# Designing a minibinder against type III pantothenate kinase

How can a small helical protein hold on to a surface where greasy side chains lie among charges of both signs and exposed backbone? Covering nonpolar groups is generally favorable, but polar groups that lose their water need new partners. This site on type III pantothenate kinase from Bacteroidales poses that problem. All structures and binding outcomes here are computed predictions, not measurements.

Target sequence: MRVLTIDIGNTAVKGSVFEKGILIESILVEDLDARPFFPFIDRYRPGGAICCSVGRDPGAFLDEIGECVGKPVMRLSHETPLPIGVEYATPSTLGLDRIAAAAGASLVAEEVLVVDAGTAVTLDIVVRNRFLGGNISPGMRLRFRSLNRFTSRLPLVSATGDIPTFGYDTETAIRAGVVNGIVSEIVSAYKEARKRYPRIRLLLTGGDADFLAPYICRYGVKPVTAYSLVGKGLERIYLHAEKTDSLRSAADINSDNNNAKYKSLQSDI

Starting binder sequence: DDDEDEEIFSIAVLNFEDYLAKNGKPSSEKELKKMVRESVREKREKGLLDEDIDDEEKLRKMAKFFGYSDD

The predicted pose of the binder on its target:
């Protein structure tokens, strides 16, 4: 069965089709517009779909996708049965994209530092199929924008151009501070994680991953870039949740034998 | 070592999926192996990749995993 995964971020919508853990094709669009997805769905005929959304209400978009797929799009929530454990003091506040990325990362290695370099930079420890916590900081664009927005004289700078260790004019000072700051944050987190988990892998995803990877590498740290990590996690979650629903449907006649394990997995999220 | 070999294969799959997302699907097993080698070479030239993800055993497993081979 093919699964359509939809990752709705702050600035883009990423659709992917998976079959038995295999990425077939992806599309990236900027708007909550179902029309680019219609020929994509017609071509691959996914048997189901799952969505992860941060920030934007995708209601009408998901209705149109579900009509095209022929069943409602599963919307990832904190109530969704998960194939991973979550150790977070406030599970209901944990970003759904971080949950999905952790579910995907656990398929790759037993010990992973997951770095999502997007609007925010997130640094998440995922060990033996469990999310153990992590950090959130501003992403590269937010850091540039904040210096321009919240100071009286600093210009809006982008990552394009020279990135020295120490700046020699205002633009290179800002660029060096922002880029080297994120890189140092990632490298330091990785080195700290290795103290407890010497075999931990660094998985790097998000829109800024390809830009940051060479700078991280200069510190002797080799990130593994993972373009489809959230999508891989969403497929895993979809198949797990569908299996859980199938077991519940088969157990409706035997409701007294309700499986506490599946209820516990939902509550651990 | 067996756990590490499985992780290395998983990393090879991620690397190739990253490449597919940017470059499109291969039309054959021969093209898949060529694309896998190209994707690995590109990352090694940038210093971004550990060894042992493009040997012939992993290429064969990749072809099978992505449905381009019966082996």
């Amino acid at each position: 069965m093919r699964v359509l995964t939809i990752d709705i971020g702050n600035t883009a919508v990423k659709g992917s089709v998976f079959e038995k853990g295999i990425l077939i094709e992806s599309i990236l669009v900027e708007d909550l517009d179902a029309r680019p997805f219609f020929p994509f769905i017609d071509r691959y005929r996914p048997g189901g779909a799952i969505c992860c959304s941060v920030g934007r209400d995708p209601g009408a978009f998901l209705d149109e996708i579900g009509e095209c797929v022929g069943k409602p799009v599963m919307r990832l929530s904190h109530e969704t049965p998960l194939p991973i454990g979550v150790e977070y003091a406030t599970p209901s506040t944990l970003g759904l994209d971080r949950i999905a990325a952790a579910a995907g990362a656990s398929l790759v290695a037993e010990e992973v530092l997951v770095v999502d370099a997007g609007t925010a930079v997130t640094l998440d420890i995922v060990v033996r199929n469990r999310f153990l916590g992590g950090n959130i900081s501003p992403g590269m664009r937010l850091r540039f924008r904040s210096l321009n927005r919240f100071t009286s004289r600093l210009p809006l700078v982008s990552a394009t151009g020279d990135i020295p260790t120490f700046g020699y004019d205002t633009e290179t000072a800002i660029r060096a501070g922002v880029v080297n700051g994120i890189v140092s944050e990632i490298v330091s987190a990785y080195k700290e994680a290795r103290k407890r988990y010497p075999r931990i892998r660094l998985l790097l995803t998000g829109g800024d991953a390809d830009f940051l990877a060479p700078y991280i590498c200069r510190y002797g740290v080799k990130p593994v870039t993972a373009y489809s990590l959230v999508g891989k996690g969403l497929e895993r979650i979809y198949l797990h949740a569908e299996k859980t629903d199938s077991l519940r449907s088969a157990a409706d006649i035997n409701s007294d034998n309700n499986n506490a394990k599946y209820k516990s997995l939902q509550s651990d999220i | 070592d067996d756990d590490e070999d499985e992780e290395i294969f998983s990393i090879a799959v991620l690397n190739f999926e990253d490449y597919l997302a940017k470059n499109g699907k291969p039309s054959s097993e021969k093209e898949l192996k060529k694309m896998v080698r190209e994707s690995v070479r590109e990352k090694r030239e940038k210093g971004l990749l550990d060894e042992d993800i493009d040997d012939e055993e992993k290429l064969r497993k990749m072809a099978k995993f992505f449905g381009y081979s019966d082996d």

The binder has three helices joined by loops. Each candidate adds mutations to the best design so far and is compared with it.

## Candidate 1

What happens on changing alanine 21 to leucine in the binder's first helix?

Prediction: The modelled interaction gets stronger. Alanine rests against target Tyr227, whereas leucine also reaches target Leu23, probably filling the nonpolar space better. Nearby, binder Asp18 gains a hydrogen bond to the backbone of target Tyr227 and no longer sits close to the like-charged target Asp210. The mutation is carried forward.

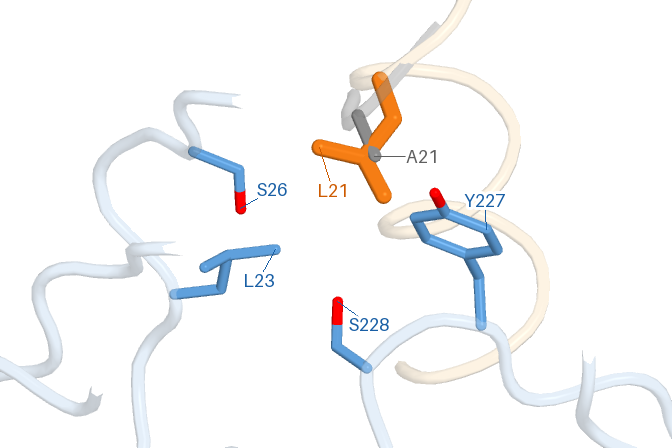
Alanine 21 (gray) to leucine (orange), with target Leu23, Ser26, Tyr227 and Ser228 in blue. Only one of the repeated predictions is pictured each time, with dashes for its possible hydrogen bonds; the text counts only contacts that most of the models share.

## Candidate 2

What follows from glutamate 17 to asparagine, lysine 22 to arginine, leucine 48 to valine and glutamate 51 to glutamine?

Prediction: Computed binding goes down sharply, and the binder cannot be placed reliably. Binder Glu17, Lys22 and Glu51 normally pair with target Lys232, Asp210 and Arg201, respectively, while binder Leu48 covers target Ala213 and Cys217. Neutralizing the acids or shortening the leucine could each contribute. None of the mutations is kept.

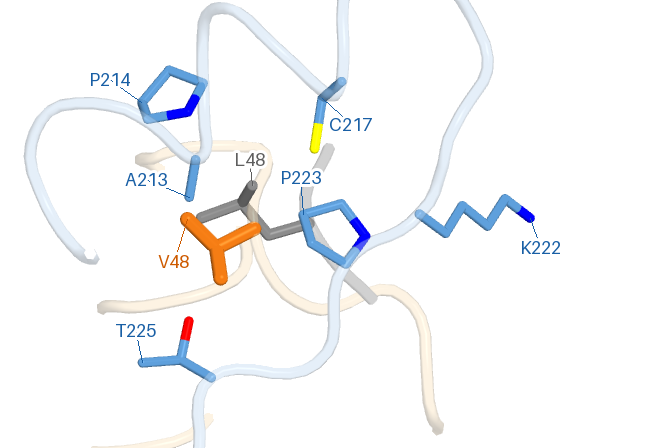
Leucine 48 to valine, with target Ala213, Cys217, Pro223 and Thr225.

## Candidate 3

How does the binder respond to serine 10 to aspartate, leucine 21 to aspartate and phenylalanine 65 to serine?

Prediction: It becomes a much poorer predicted binder, with no dependable binding arrangement, and is set aside. The replaced residues lie against target Val108, Leu23, Tyr227 and Ile22. Charged or small polar groups plausibly suit these greasy partners badly.

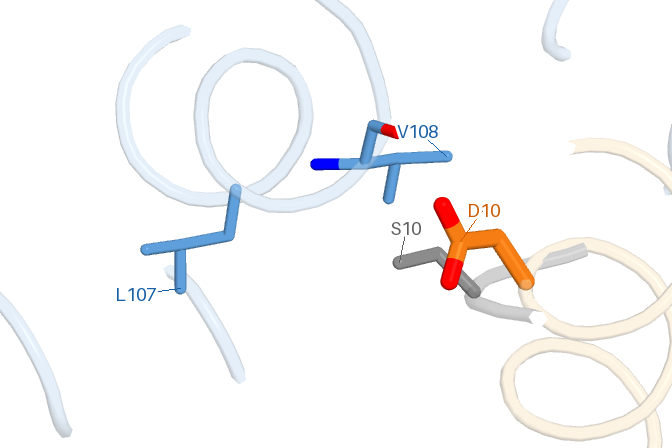
Serine 10 to aspartate, overlaid on the earlier pose beside target Leu107 and Val108.

## Candidate 4

What about aspartate 3 to serine, alanine 12 to leucine and leucine 48 to methionine?

Prediction: The modelled interaction strengthens, and all three mutations are kept. In the binder's first helix, Ser3 grazes target Arg199, while position 12 still makes no lasting target contact. Loop residue Met48 covers target Ala213 and Cys217 just as leucine does. These similar contacts leave the gain unexplained.

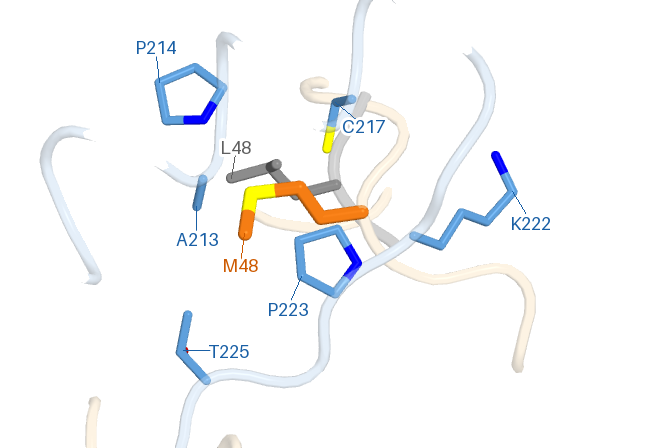
Leucine 48 to methionine, with target Ala213, Cys217, Pro223 and Thr225.

## Candidate 5

What does asparagine 15 to valine do in the first helix?

Prediction: Computed binding falls steeply, so Asn15 stays. Asparagine has no lasting target partner, and valine only brushes target Val224. Binder Leu14 gains contact with target Leu203, but binder Glu7 and Glu17 lose their hydrogen bonds to the backbone of target Glu110 and Leu23. The branched valine may shift how the helix sits.

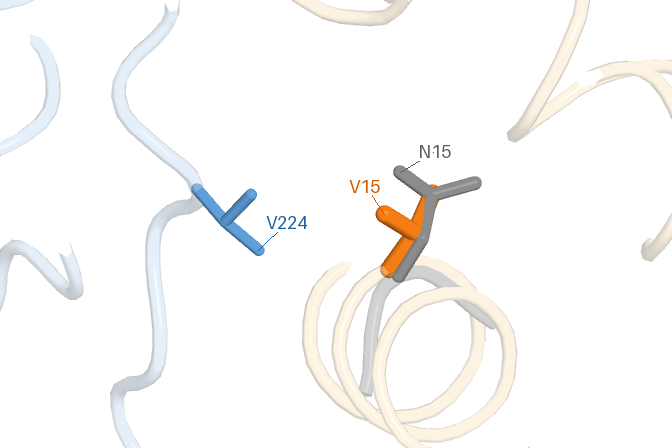
Asparagine 15 to valine, with target Val224.

## Candidate 6

What comes of leucine 14 to isoleucine, glutamate 17 to aspartate, lysine 43 to methionine and glutamate 51 to proline?

Prediction: The set is predicted to be very harmful and is dropped. No trustworthy complex emerges. Possible causes include reshaping binder Leu14 where it meets target Val108, Ala226 and Lys232, shortening the acid that reaches that same lysine, and removing the hydrogen bond from binder Lys43 to target Thr225.

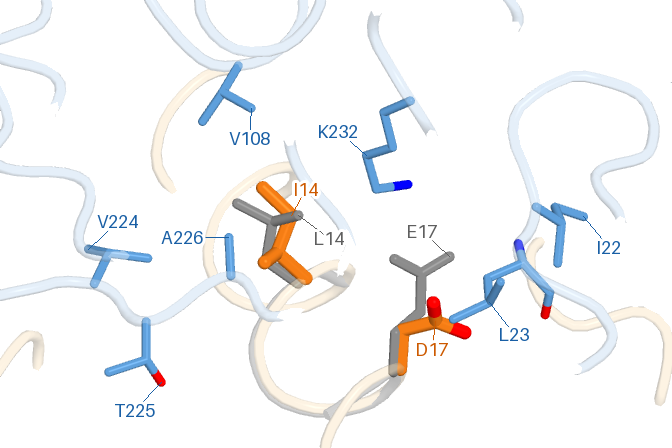
Leucine 14 to isoleucine and glutamate 17 to aspartate, overlaid on the earlier pose with target Leu23, Val108, Ala226 and Lys232.

## Candidate 7

How does glutamate 17 to histidine fare in the first helix?

Prediction: The modelled interaction gets weaker, and Glu17 stays. Histidine keeps the hydrogen bond to the backbone of target Leu23 and adds contact with target Ile22, but gives up the salt bridge to target Lys232. Binder Leu14, Asp18 and Phe66 also lose some packing. The negative charge seems worth more than the added contact.

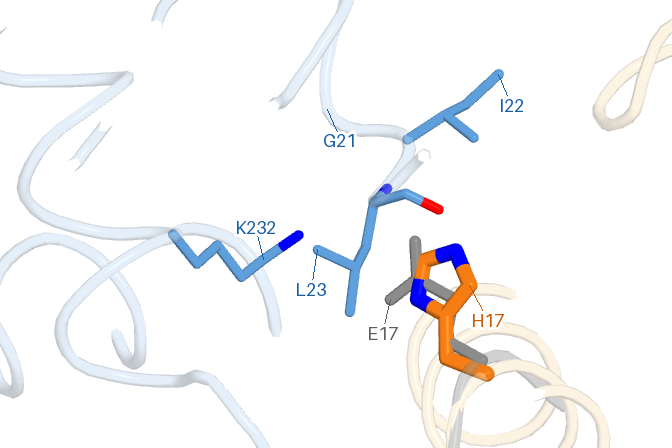
Glutamate 17 to histidine, with target Ile22, Leu23 and Lys232.

## Candidate 8

What is the effect of glutamate 7 to leucine, lysine 22 to arginine, glutamate 51 to aspartate and phenylalanine 66 to tyrosine?

Prediction: This is a far poorer predicted binder and is not kept. Binder Leu7 leans on target Arg201 but cannot reproduce glutamate's salt bridge to it, or the hydrogen bond to the backbone of target Glu110. Binder Arg22 loses the pairing with target Asp210, while binder Tyr66 still meets target Ile22. The lost polar links probably contribute.

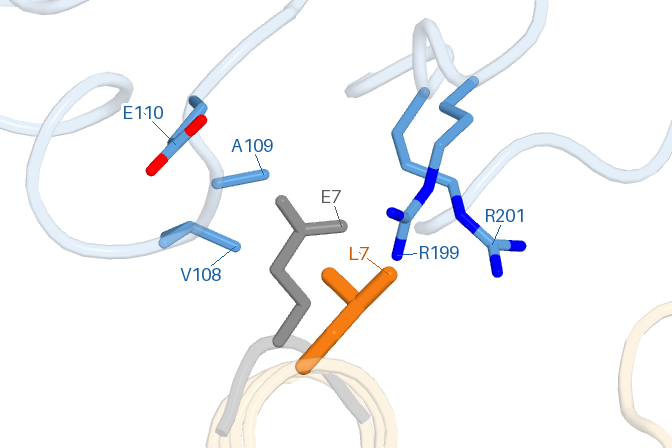
Glutamate 7 to leucine, with target Ala109, Glu110 and Arg201.

## Candidate 9

What if the only mutation is glutamate 17 to tyrosine?

Prediction: Computed binding drops greatly, leaving the binder's position uncertain. A bulky neutral ring cannot replace the salt bridge to target Lys232 and may fit badly beside target Leu23. Glutamate is retained.

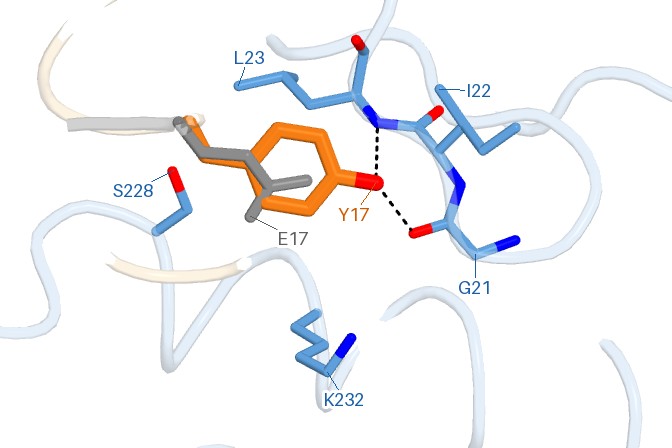
Glutamate 17 to tyrosine, with target Ile22, Leu23, Ser228 and Lys232.

## Candidate 10

What results from leucine 32 to phenylalanine and serine 39 to asparagine in the second helix, plus isoleucine 53 to valine in a loop?

Prediction: Computed binding goes down, and the mutations are discarded. None of these positions holds a steady contact with the target, before or after. The effect may be indirect: binder Asp18 loses its hold on target Ala226 and Tyr227 and again sits near the like charge of target Asp210.

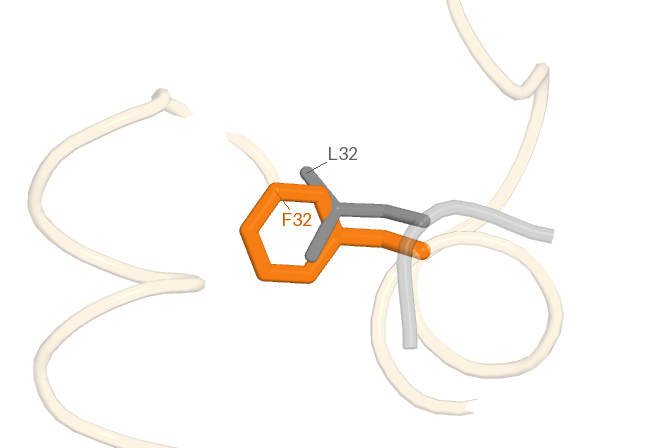
Leucine 32 to phenylalanine, with no target residue near enough to draw.

## Candidate 11

How does glutamate 7 to aspartate affect the design?

Prediction: The modelled interaction gets much weaker, so Glu7 stays. Aspartate still touches target Ala109 but forms neither the salt bridge to target Arg201 nor the hydrogen bond to the backbone of target Glu110. With the charge unchanged and the side chain one carbon shorter, reach is the likely issue.

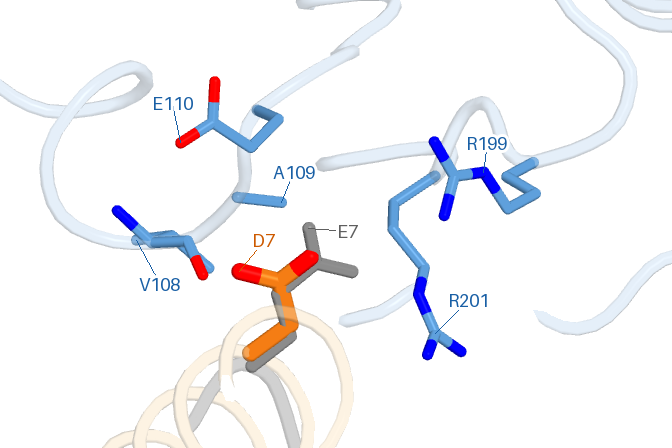
Glutamate 7 to aspartate, with target Ala109, Glu110 and Arg201.

## Candidate 12

What do glutamate 7 to tyrosine, lysine 43 to histidine and lysine 46 to tryptophan do together?

Prediction: They are predicted to be very harmful and are not kept. Binder Tyr7 lies against target Val108 and Arg201 without glutamate's polar links, and binder His43 only skims target Thr225. Binder Glu17 also loses its hydrogen bond to target Leu23. New contacts, including binder Trp46 on target Pro214 and a salt bridge from binder Glu4 to target Arg201, apparently cannot compensate.

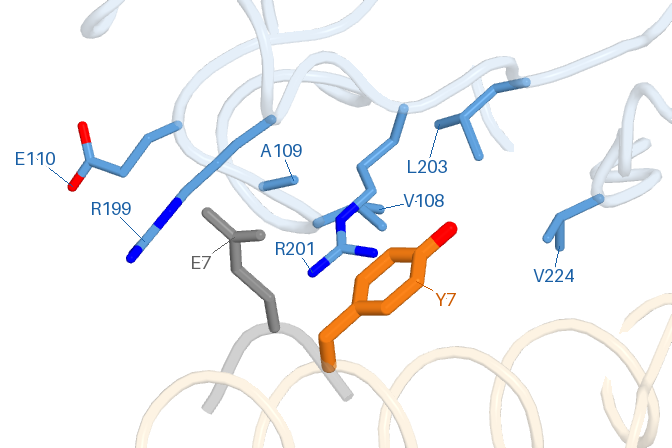
Glutamate 7 to tyrosine, with target Val108, Glu110 and Arg201.

## Candidate 13

Where do isoleucine 8 to tyrosine, glutamate 17 to methionine and phenylalanine 66 to valine lead?

Prediction: They give a much poorer predicted binder that finds no reliable placement and is dropped. The mutations enlarge a side chain near target Arg201, remove the acid facing target Lys232 and shrink the cover over target Ile22. Their separate effects cannot be read from this candidate.

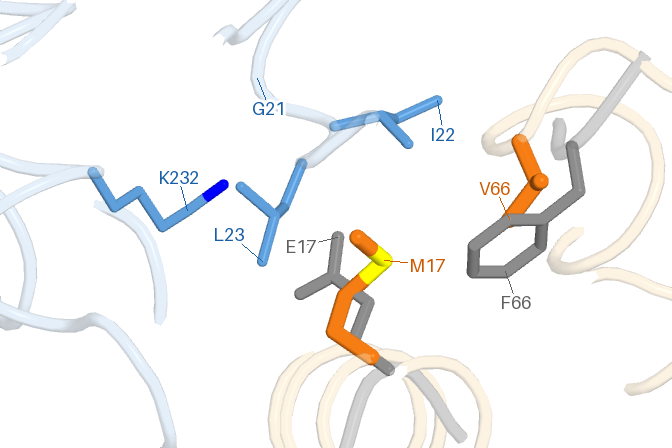
Glutamate 17 to methionine and phenylalanine 66 to valine, with target Ile22, Leu23 and Lys232.

## Candidate 14

What happens with lysine 46 to leucine, lysine 58 to arginine, lysine 61 to arginine and phenylalanine 65 to tyrosine?

Prediction: Computed binding goes up, and all four mutations are carried forward. Their own contacts change little: binder Leu46 grazes target Cys217, the third-helix arginines have no steady target partner, and binder Tyr65 keeps a ring on target Ile22. Binder Met48, however, now also reaches target Pro223 and Thr225. That broader packing may explain the gain, though no single mutation can be credited.

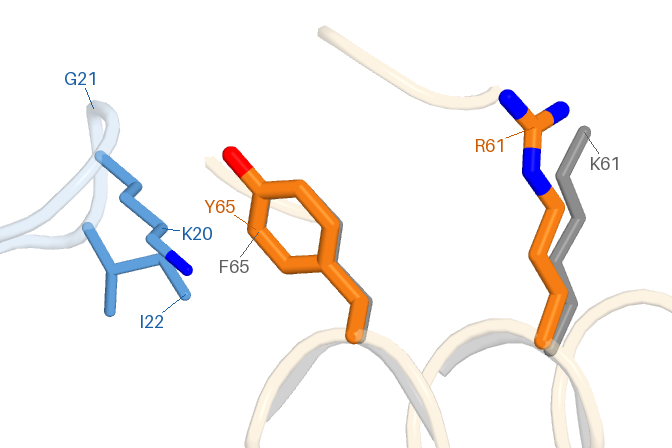
Phenylalanine 65 to tyrosine and lysine 61 to arginine, with target Lys20, Gly21 and Ile22.

## Candidate 15

What about isoleucine 11 to serine, leucine 21 to isoleucine, lysine 43 to leucine and tyrosine 65 to phenylalanine?

Prediction: The modelled interaction weakens greatly, with no well-defined complex, and the set is rejected. Serine is probably too small to replace binder Ile11 against target Arg201 and Val224, and a leucine side chain cannot hydrogen-bond to target Thr225. The other mutations may also contribute.

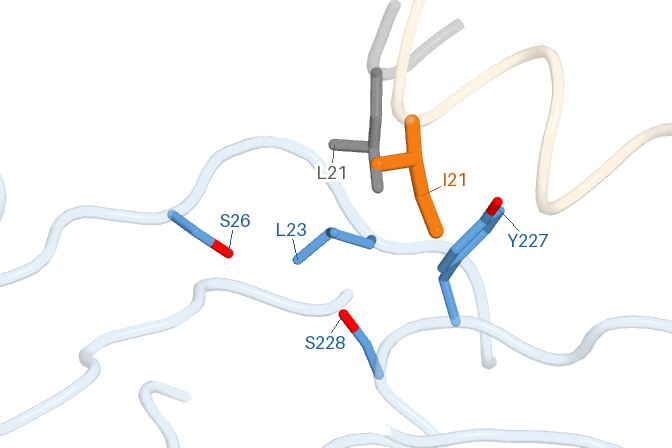
Leucine 21 to isoleucine, with target Leu23, Ser26, Tyr227 and Ser228.

## Candidate 16

How do leucine 21 to isoleucine, lysine 43 to methionine and methionine 48 to glutamate play out?

Prediction: Computed binding is far weaker, the binder's placement is unresolved, and nothing is kept. Glutamate would bring charge to the largely nonpolar patch around target Ala213, Cys217 and Pro223. Losing lysine's hydrogen bond to target Thr225 and altering the branching beside target Leu23 may add to the cost.

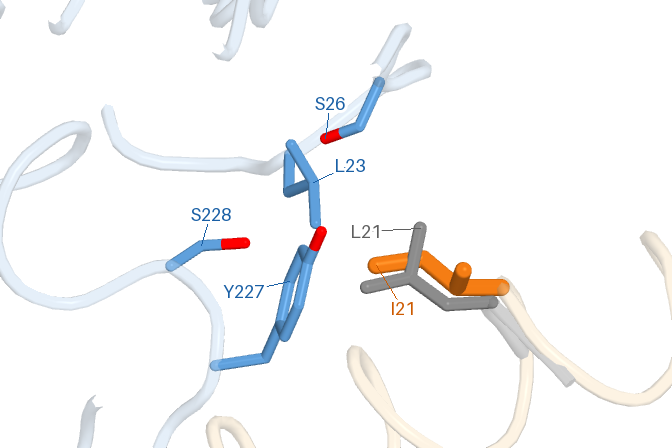
Leucine 21 to isoleucine, overlaid on the earlier pose with target Leu23 and Tyr227.

## Candidate 17

What does glutamate 17 to methionine do alone?

Prediction: It is predicted to be very harmful, and Glu17 remains. Methionine settles against target Ile22 and Leu23 but loses both the salt bridge to target Lys232 and the hydrogen bond to the Leu23 backbone. Histidine keeps that hydrogen bond and costs less, suggesting that both links matter.

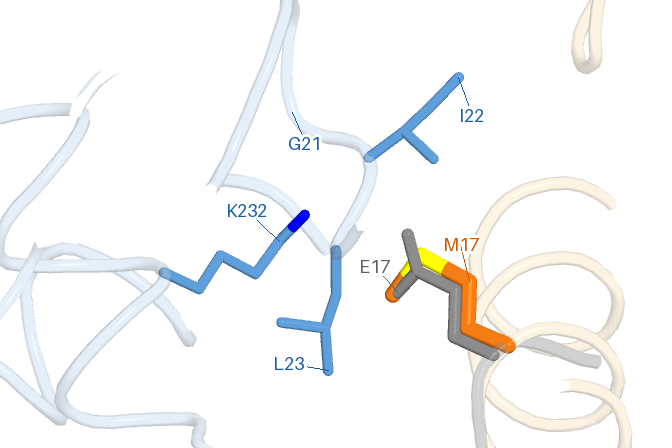
Glutamate 17 to methionine, with target Ile22, Leu23 and Lys232.

## Candidate 18

What follows from serine 3 to threonine, methionine 48 to leucine and leucine 49 to phenylalanine?

Prediction: The modelled interaction is much weaker, no credible arrangement emerges, and the mutations are dropped. Leucine at position 48 is tolerated in earlier designs, so its return may not be the whole cause. The larger ring near target Lys222 could disturb the binder's loop, but the contacts do not settle this.

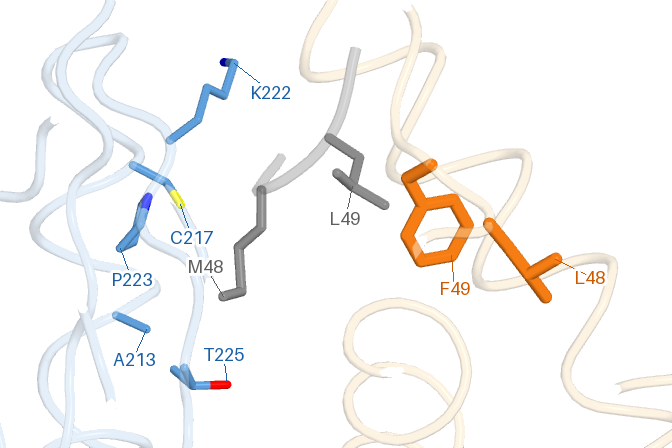
Methionine 48 to leucine and leucine 49 to phenylalanine, overlaid on the earlier pose with target Ala213, Cys217, Lys222 and Pro223.

## Which design is best overall?

Candidate 14, which also inherits the mutations of candidates 1 and 4, is a far better predicted binder than the start, and its interface is modelled with confidence.

Final binder sequence: DDSEDEEIFSILVLNFEDYLLKNGKPSSEKELKKMVRESVREKRELGMLDEDIDDEERLRRMAKYFGYSDD

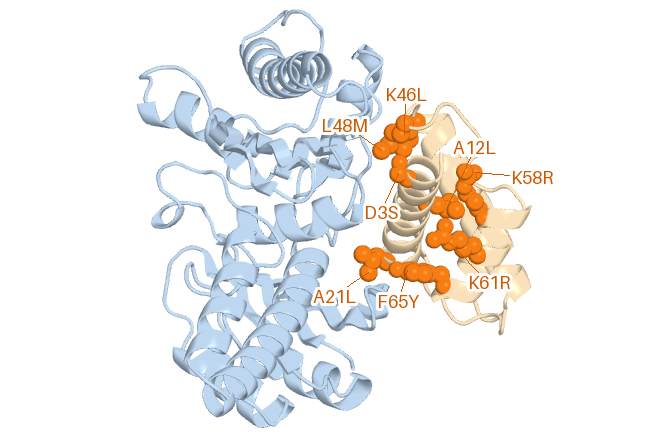
The final complex, with the target pale blue, the binder pale orange and side chains that differ from the start as orange spheres.

## What does this target want from a binder?

The predictions favor a first helix with glutamate at positions 7 and 17. Each pairs with a positive target residue, Arg201 or Lys232, while hydrogen-bonding to target backbone. Along the same helix, nonpolar Ile11, Leu14 and Leu21 cover target Val224, Val108, Leu23 and Tyr227, with leucine preferred to alanine at position 21.

The favored design also keeps polar links from binder Asp18 to the backbone of target Tyr227, from binder Lys22 to target Asp210, and from binder Lys43 to target Thr225. It places flexible, nonpolar Met48 over target Ala213 and Cys217, and aromatic residues 65 and 66 against target Ile22. These preferences are less certain, since no single mutation tests them.

The predictions argue against shortening or neutralizing either key glutamate, even in exchange for more packing, and more tentatively against putting charge on the nonpolar patches. They also favor caution at positions such as binder Asn15, where a residue with no steady target contact can still matter greatly.